Tuning a nanobody against an iron transport ATP-binding protein

The target is the ATP-binding protein of a bacterial iron complex transport system, or possibly one domain of it. The site is almost entirely helical and mixes charged, polar and hydrophobic side chains.

Target sequence: MIKDKEIEAWSSDELAKELTMLKQQLYYQMKLTVEELVAFGRFPYSHGRLTKKDQEKIDEAITYMDLQLFRNRMIDTLSGGQLQRVFIAMVLAQDTEIVLLDEPLNNLDIKQGISMMKILRSLVDDLGKTVIIVIHDINIASQFVDEMIAFKDGKVFCSGTPHHLMVKEILDNLYDMDLILDEINGNRICVYQ

Starting nanobody: QVQLVESGGGLVQPGGSLRLSCAASGFTFILLVMNWVRQPPGKGLEWVSGISGIDYVTTYADSVEGRFTIIRDNDKKMVYLQMTSLKTEDTAVYYCARELPGSSKDRLDRLLVEGQGTQVTVSS

A model of the two together, with the target as the first chain:
Amino acid sequence: MIKDKEIEAWSSDELAKELTMLKQQLYYQMKLTVEELVAFGRFPYSHGRLTKKDQEKIDEAITYMDLQLFRNRMIDTLSGGQLQRVFIAMVLAQDTEIVLLDEPLNNLDIKQGISMMKILRSLVDDLGKTVIIVIHDINIASQFVDEMIAFKDGKVFCSGTPHHLMVKEILDNLYDMDLILDEINGNRICVYQ
Amino acid sequence: QVQLVESGGGLVQPGGSLRLSCAASGFTFILLVMNWVRQPPGKGLEWVSGISGIDYVTTYADSVEGRFTIIRDNDKKMVYLQMTSLKTEDTAVYYCARELPGSSKDRLDRLLVEGQGTQVTVSS
């Protein structure tokens, strides 16, 4: 996992993903349309000359993040949730097999967050992508993901399916709490006390 | 396999109302802008309305704005067109259409019509 590696151990690809996140702050200061920002995901391939294939990847990323109606809007007119989708679309435009997203539900209300997780789920199921997300809400994570890795004190604590990890013994030791697990509609839910 | 099934059409007098329905399956519904298009008798397709998947942002052709309302239900994979104040000019076969990736400014160029449509006839 990228956040659990020492910086010297990171591959150049892993480091580039962290630099992409840093660049998001710089793009906030620019007057760009949605399409122009998403096109930056093709910069490593295009070097300033977008091909027909580059345009196809931009168009697909815009569609997958539900941005088609906004493609000509200036990014400074967007809500925080809409802008978050634009940055994820920029990552998607890179057309990698692995998509790493740091807290993709940040700045989203519950309805928007569930919709985002459904979109991410479909990238895996329909497009064959591997999506790795960093997320704090274990209940949302367990409902949507195939595999989980839990960390404690900066180290891997355990890993497995949601069914494997959503167990009182494991969660009590992970959080150092006395937690309640219950089951609703076949999904285990953790209640904090 | 992609399926779009339109329903709810019929014969109605000018000034009347109808609600069209579209049931979708076989594709990731929440990802796509969904649209209504129509084909008046003896004419080509014209775009009517569209609605985005997450934010439910709606757009309308000038000829129907204020009279028609597009609605989507992502859980049921349904799109609706609530039509009011119908005019004889609204007589057409109505289709729902999914919007494909593309940058064309002409929305019809980005739409894929895949259903049989539903006939709306506005007549005295």

All structures and outcomes here come from comparing computer predictions, and none is measured. Residues are numbered sequentially along each chain, not by an antibody scheme. Mutations are always in the binder, and target residues are labelled as such. Each candidate is built on, and compared with, the baseline, meaning the best design so far.

1. Problem: Binder S52 lightly brushes target D66 and L69. What does S52N do? Solution: Predicted affinity is far lower, and the baseline stays. The model cannot place this candidate reliably, so crowding by the larger amide is only a guess.

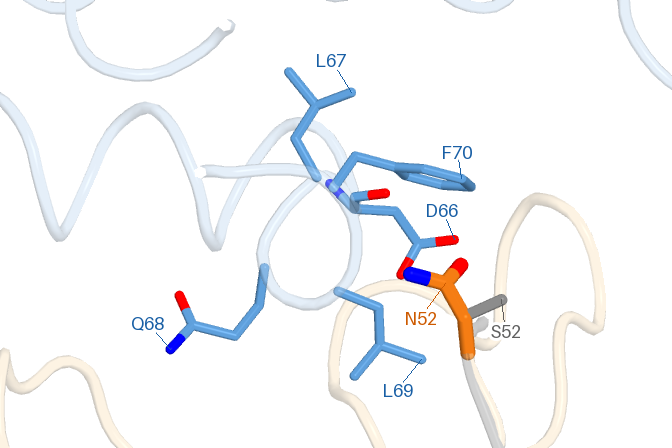
S52N laid onto the earlier pose near target D66, L69 and F70, with the old side chain gray, the new one orange and target residues blue. Each close-up shows one of several predicted models, with close polar atoms joined by dashes; the text goes by what most predictions agree on, which may be fewer bonds.

2. Problem: Binder L31 rests against target Y64 and I119. How does L31N fare? Solution: Computed binding goes up, and this becomes the baseline. N31 keeps the contact with target I119 and hydrogen-bonds to the backbone of target Y64, suggesting that a polar group suits this spot. Binder D55 and R110 also pick up contacts.

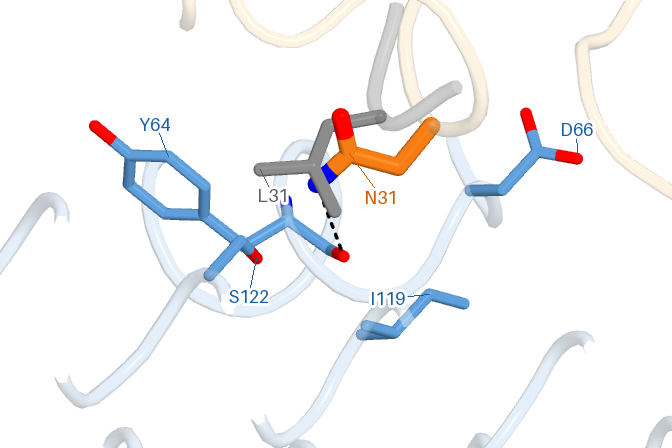
L31N beside target Y64, I119 and S122.

3. Problem: The backbone of binder G53 hydrogen-bonds to target D66, while binder R107 grazes target L69. What follows from G53D/R107V? Solution: The candidate is much less likely to bind, by the model, and is dropped. D53 keeps the bond but puts a negative charge beside target D66, and V107 makes no lasting contact. Repulsion is a plausible cause, although neither mutation is tested alone.

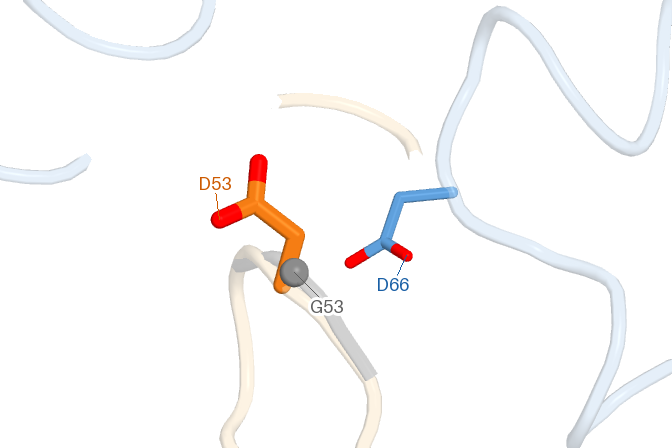
G53D next to target D66.

4. Problem: Binder I54 lies against target D66, R85 and I119 and bonds to that aspartate through its backbone. Binder S103 skims target Q55, D59 and R71. What about I54Y/S103E? Solution: Computed binding goes down sharply, and both mutations are discarded. No reliable pose emerges. The ring may be too bulky, or the glutamate may repel target D59.

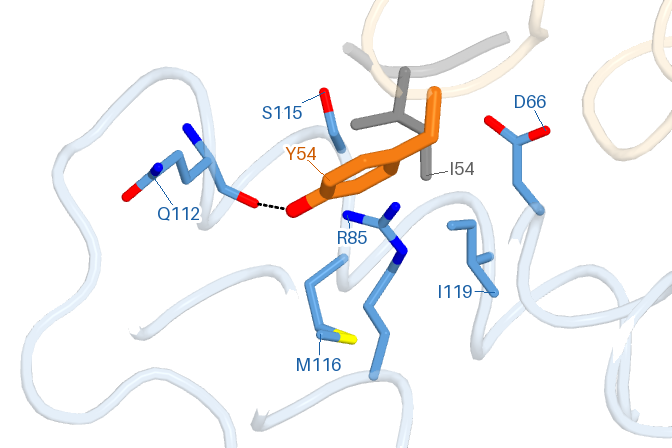
I54Y among target D66, R85, S115 and I119.

5. Problem: Binder L32 just reaches target T63, binder G102 makes backbone hydrogen bonds to target Q68 and R71, and binder S103 sits loosely by target Q55. What does L32Y/G102S/S103N do? Solution: Predicted affinity is higher, and all three enter the baseline. Y32 settles on target T63, N103 meets target Q55, and S102 keeps the backbone bonds. Binder N31 trades target I119 for packing against target Y64 and a hydrogen bond to target S122. Fuller contact may explain the gain, but no single mutation can be credited.

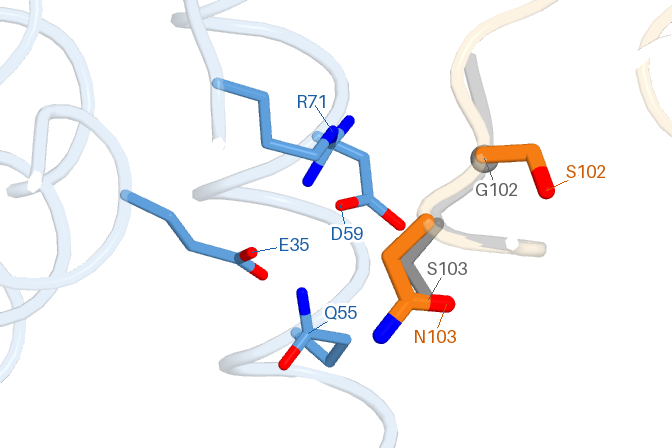
G102S and S103N near target Q55, D59 and R71.

6. Problem: Binder I30 touches target S115 and K118, binder V33 touches target Q68 and L69, and binder S52 grazes target D66 and L69. How does I30F/V33M/S52T compare? Solution: Computed binding is about level, so the baseline holds. F30 meets target K118 and I119, M33 meets target L69, and T52 meets target L69 and F70. Binder D75 loses its salt bridge to target K118, so gains and losses may cancel.

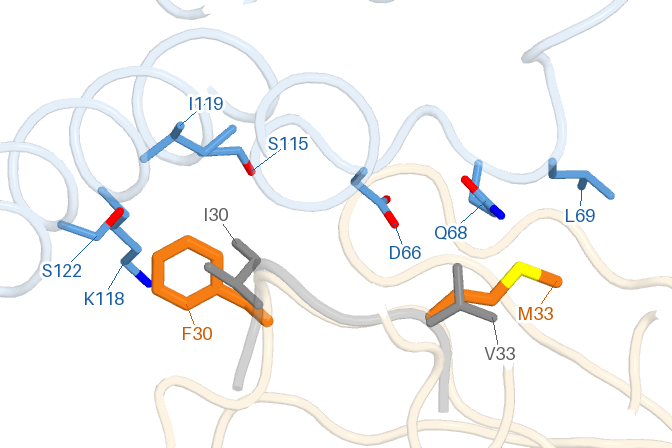
I30F and V33M with target Q68, L69, K118 and I119.

7. Problem: Binder S52 has only glancing contact with target D66 and L69, and binder L111 has no steady partner. What happens with S52T/L111V? Solution: Predicted affinity is much lower, and neither is kept. T52 leans on target L69 and V111 stays unengaged, while binder I30, N31 and V57 each lose an interaction. Since S52T is tolerated in candidate 6, the cause is unclear.

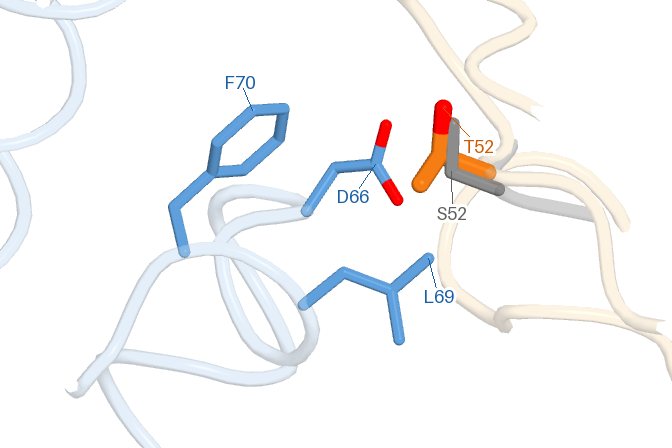
S52T beside target D66, L69 and F70.

8. Problem: Binder D106 makes no consistent contact with the target. Does D106N matter? Solution: The candidate is about as likely to bind, by the model, and is not adopted. N106 also finds no partner, which probably explains why removing the charge does so little.

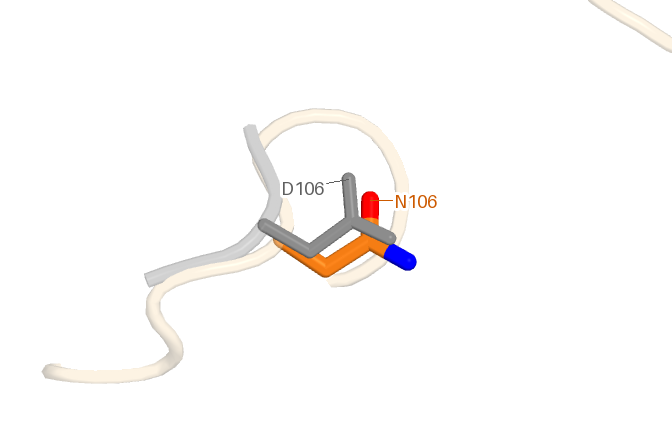
D106N, with no target residue close enough to draw.

9. Problem: Binder N31 hydrogen-bonds to target Y64 and S122, binder S52 skims target D66 and L69, and binder R110 skims target Q68. What comes of N31I/S52N/R110L? Solution: Computed binding goes down steeply, leaving the baseline in place. There is no trustworthy pose to inspect. Isoleucine cannot form side-chain hydrogen bonds, but S52N, already costly alone, could be enough to explain the drop.

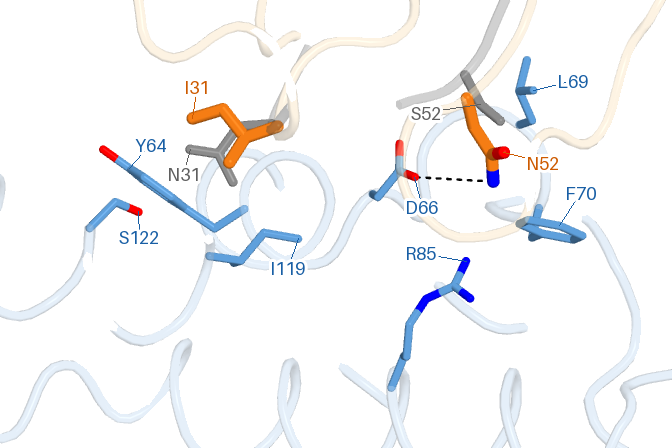
N31I and S52N near target Y64, D66, L69 and S122.

10. Problem: Binder V57 sits against target L69 and F70. What does V57I change? Solution: Predicted affinity is essentially unchanged, and valine stays. I57 touches the same pair, so this hydrophobic patch seems to accept an extra carbon without rewarding it.

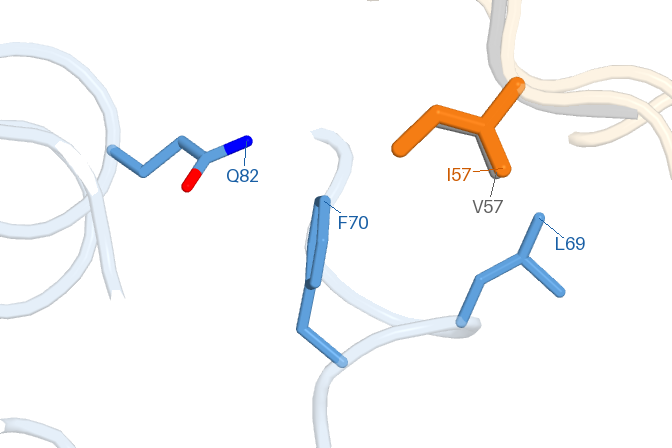
V57I by target L69, F70 and Q82.

11. Problem: Binder E99 touches and hydrogen-bonds to target Q68, and binder N103 rests on target Q55. How does E99L/N103Q fare? Solution: By the model, this candidate is far less likely to bind, and it is set aside. L99 bonds to target Q68 through its backbone instead, and Q103 gains a hydrogen bond to target Q55. Binder N31 loses both hydrogen bonds, binder P101 leaves target E60, and binder R110 nears the like-charged target R71. Together the mutations may shift the whole interface.

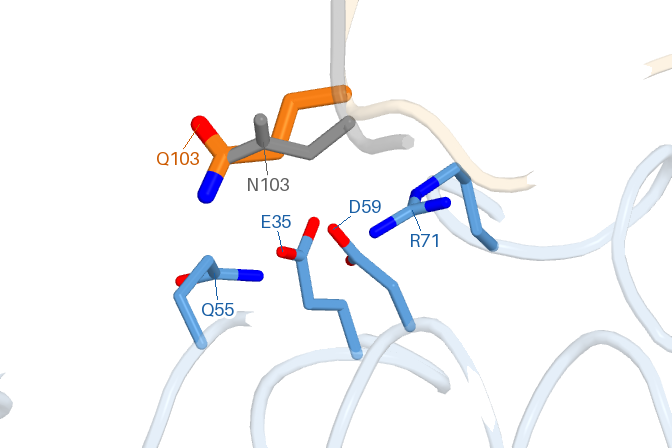
N103Q near target Q55, D59 and R71.

12. Problem: Binder V33 contacts target Q68 and L69. What does V33M do alone? Solution: Computed binding hardly moves, and the baseline stands. M33 retains only target L69. Binder T59 and N103 gain interactions while binder N31, V57 and E99 each lose one, apparently an even trade.

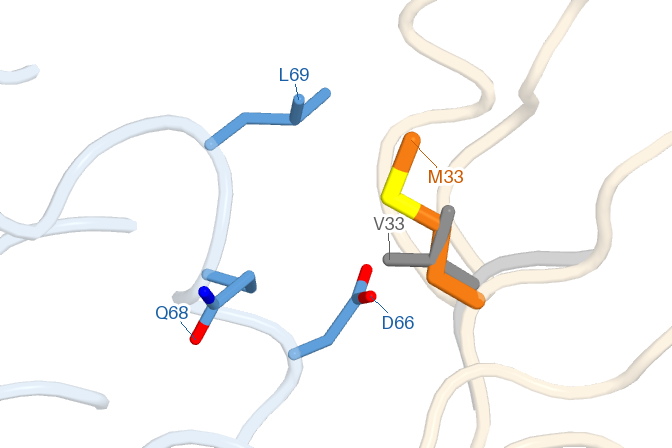
V33M beside target D66, Q68 and L69.

13. Problem: Binder T28 touches target S122 and hydrogen-bonds to target D126, binder N31 bonds to target Y64 and S122, and binder L100 grazes target T63. What about T28S/N31T/L100I? Solution: Predicted affinity is much the same, and nothing is carried forward. S28 and I100 make only faint contact, while T31 lies against target Y64 and I119. Packing by this small polar residue may offset the lost hydrogen bonds.

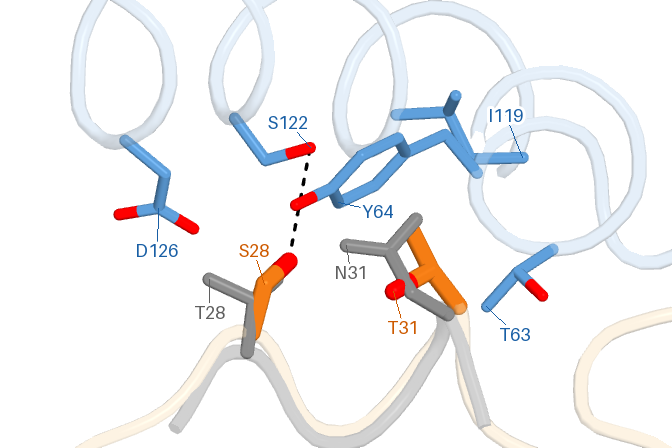
N31T and T28S with target Y64, I119, S122 and D126.

14. Problem: Binder I54 now touches target D66, R85, S115 and I119, whereas binder L112 has no stable contact. What follows from I54V/L112A? Solution: The candidate is more likely to bind, by the model, and becomes the baseline. V54 gives up target S115 but keeps its other contacts and backbone bond, A112 remains unengaged, and binder S52 closes onto target L69. Valine may let the loop seat better, though a contribution from L112A cannot be excluded.

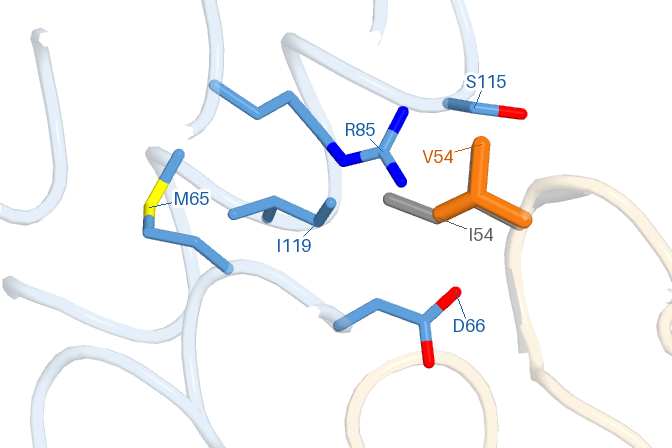
I54V among target D66, R85, S115 and I119.

15. Problem: Binder S52 now rests on target L69, and binder E99 hydrogen-bonds to target Q68. What does S52N/E99L do? Solution: Predicted affinity is far lower, so the baseline is retained. N52 hydrogen-bonds to target D66, and the backbones of binder L99 and L100 bond to target Q68. However, binder V33 and S102 lose their hold on target Q68, and binder P101 loses target E60. The new bonds seem to come at the expense of the surrounding fit.

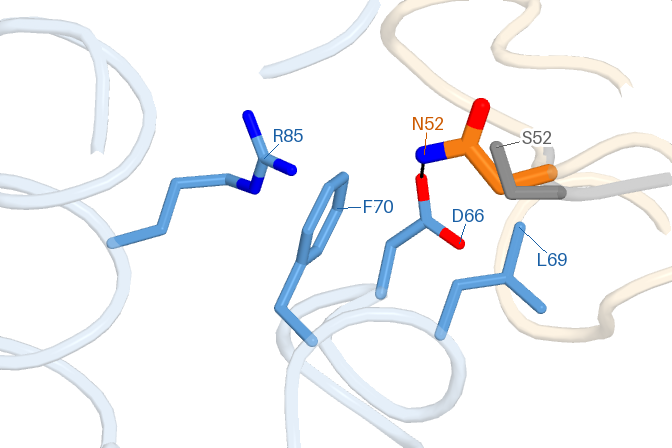
S52N near target D66, L69, F70 and R85.

The best design overall is candidate 14, which carries L31N/L32Y/I54V/G102S/S103N/L112A. Its predicted affinity is far higher than that of the starting nanobody, and its interface is modelled with moderate confidence.

Final nanobody: QVQLVESGGGLVQPGGSLRLSCAASGFTFINYVMNWVRQPPGKGLEWVSGISGVDYVTTYADSVEGRFTIIRDNDKKMVYLQMTSLKTEDTAVYYCARELPSNSKDRLDRLAVEGQGTQVTVSS

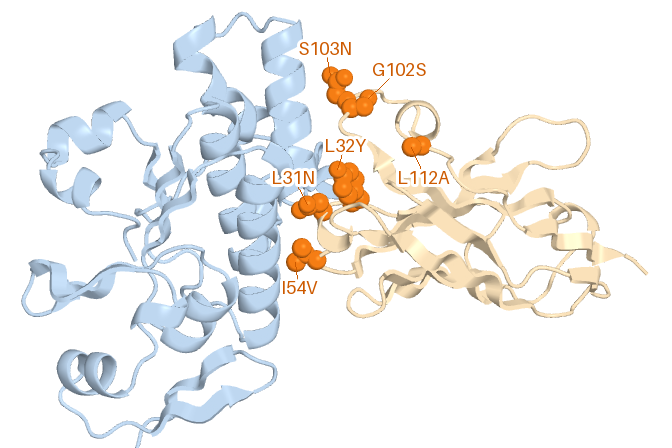
The final complex, with the target pale blue, the binder pale orange and side chains that differ from the start as orange spheres.

For this target, the predictions favor a compact polar residue at binder position 31, facing target Y64 and S122. Asparagine there gives the only gain traced to a single mutation. They also favor small residues at binder positions 52 to 54 (serine, glycine, valine), where the backbone bonds to target D66, followed by an aspartate that pairs with target R85. Hydrophobic side chains at binder positions 33 and 57 cover target L69, with some freedom in size. Binder E99 and the backbone at position 102 hold target Q68, while binder P101 lies across target D59, E60 and T63. Binder Y32, S102 and N103 are favored as a group.

The clearest thing to avoid is asparagine at binder position 52, since computed binding falls sharply in every candidate that has it. Aspartate at binder position 53, tyrosine at 54 and leucine at 99 also look unfavorable, although each appears only alongside another mutation.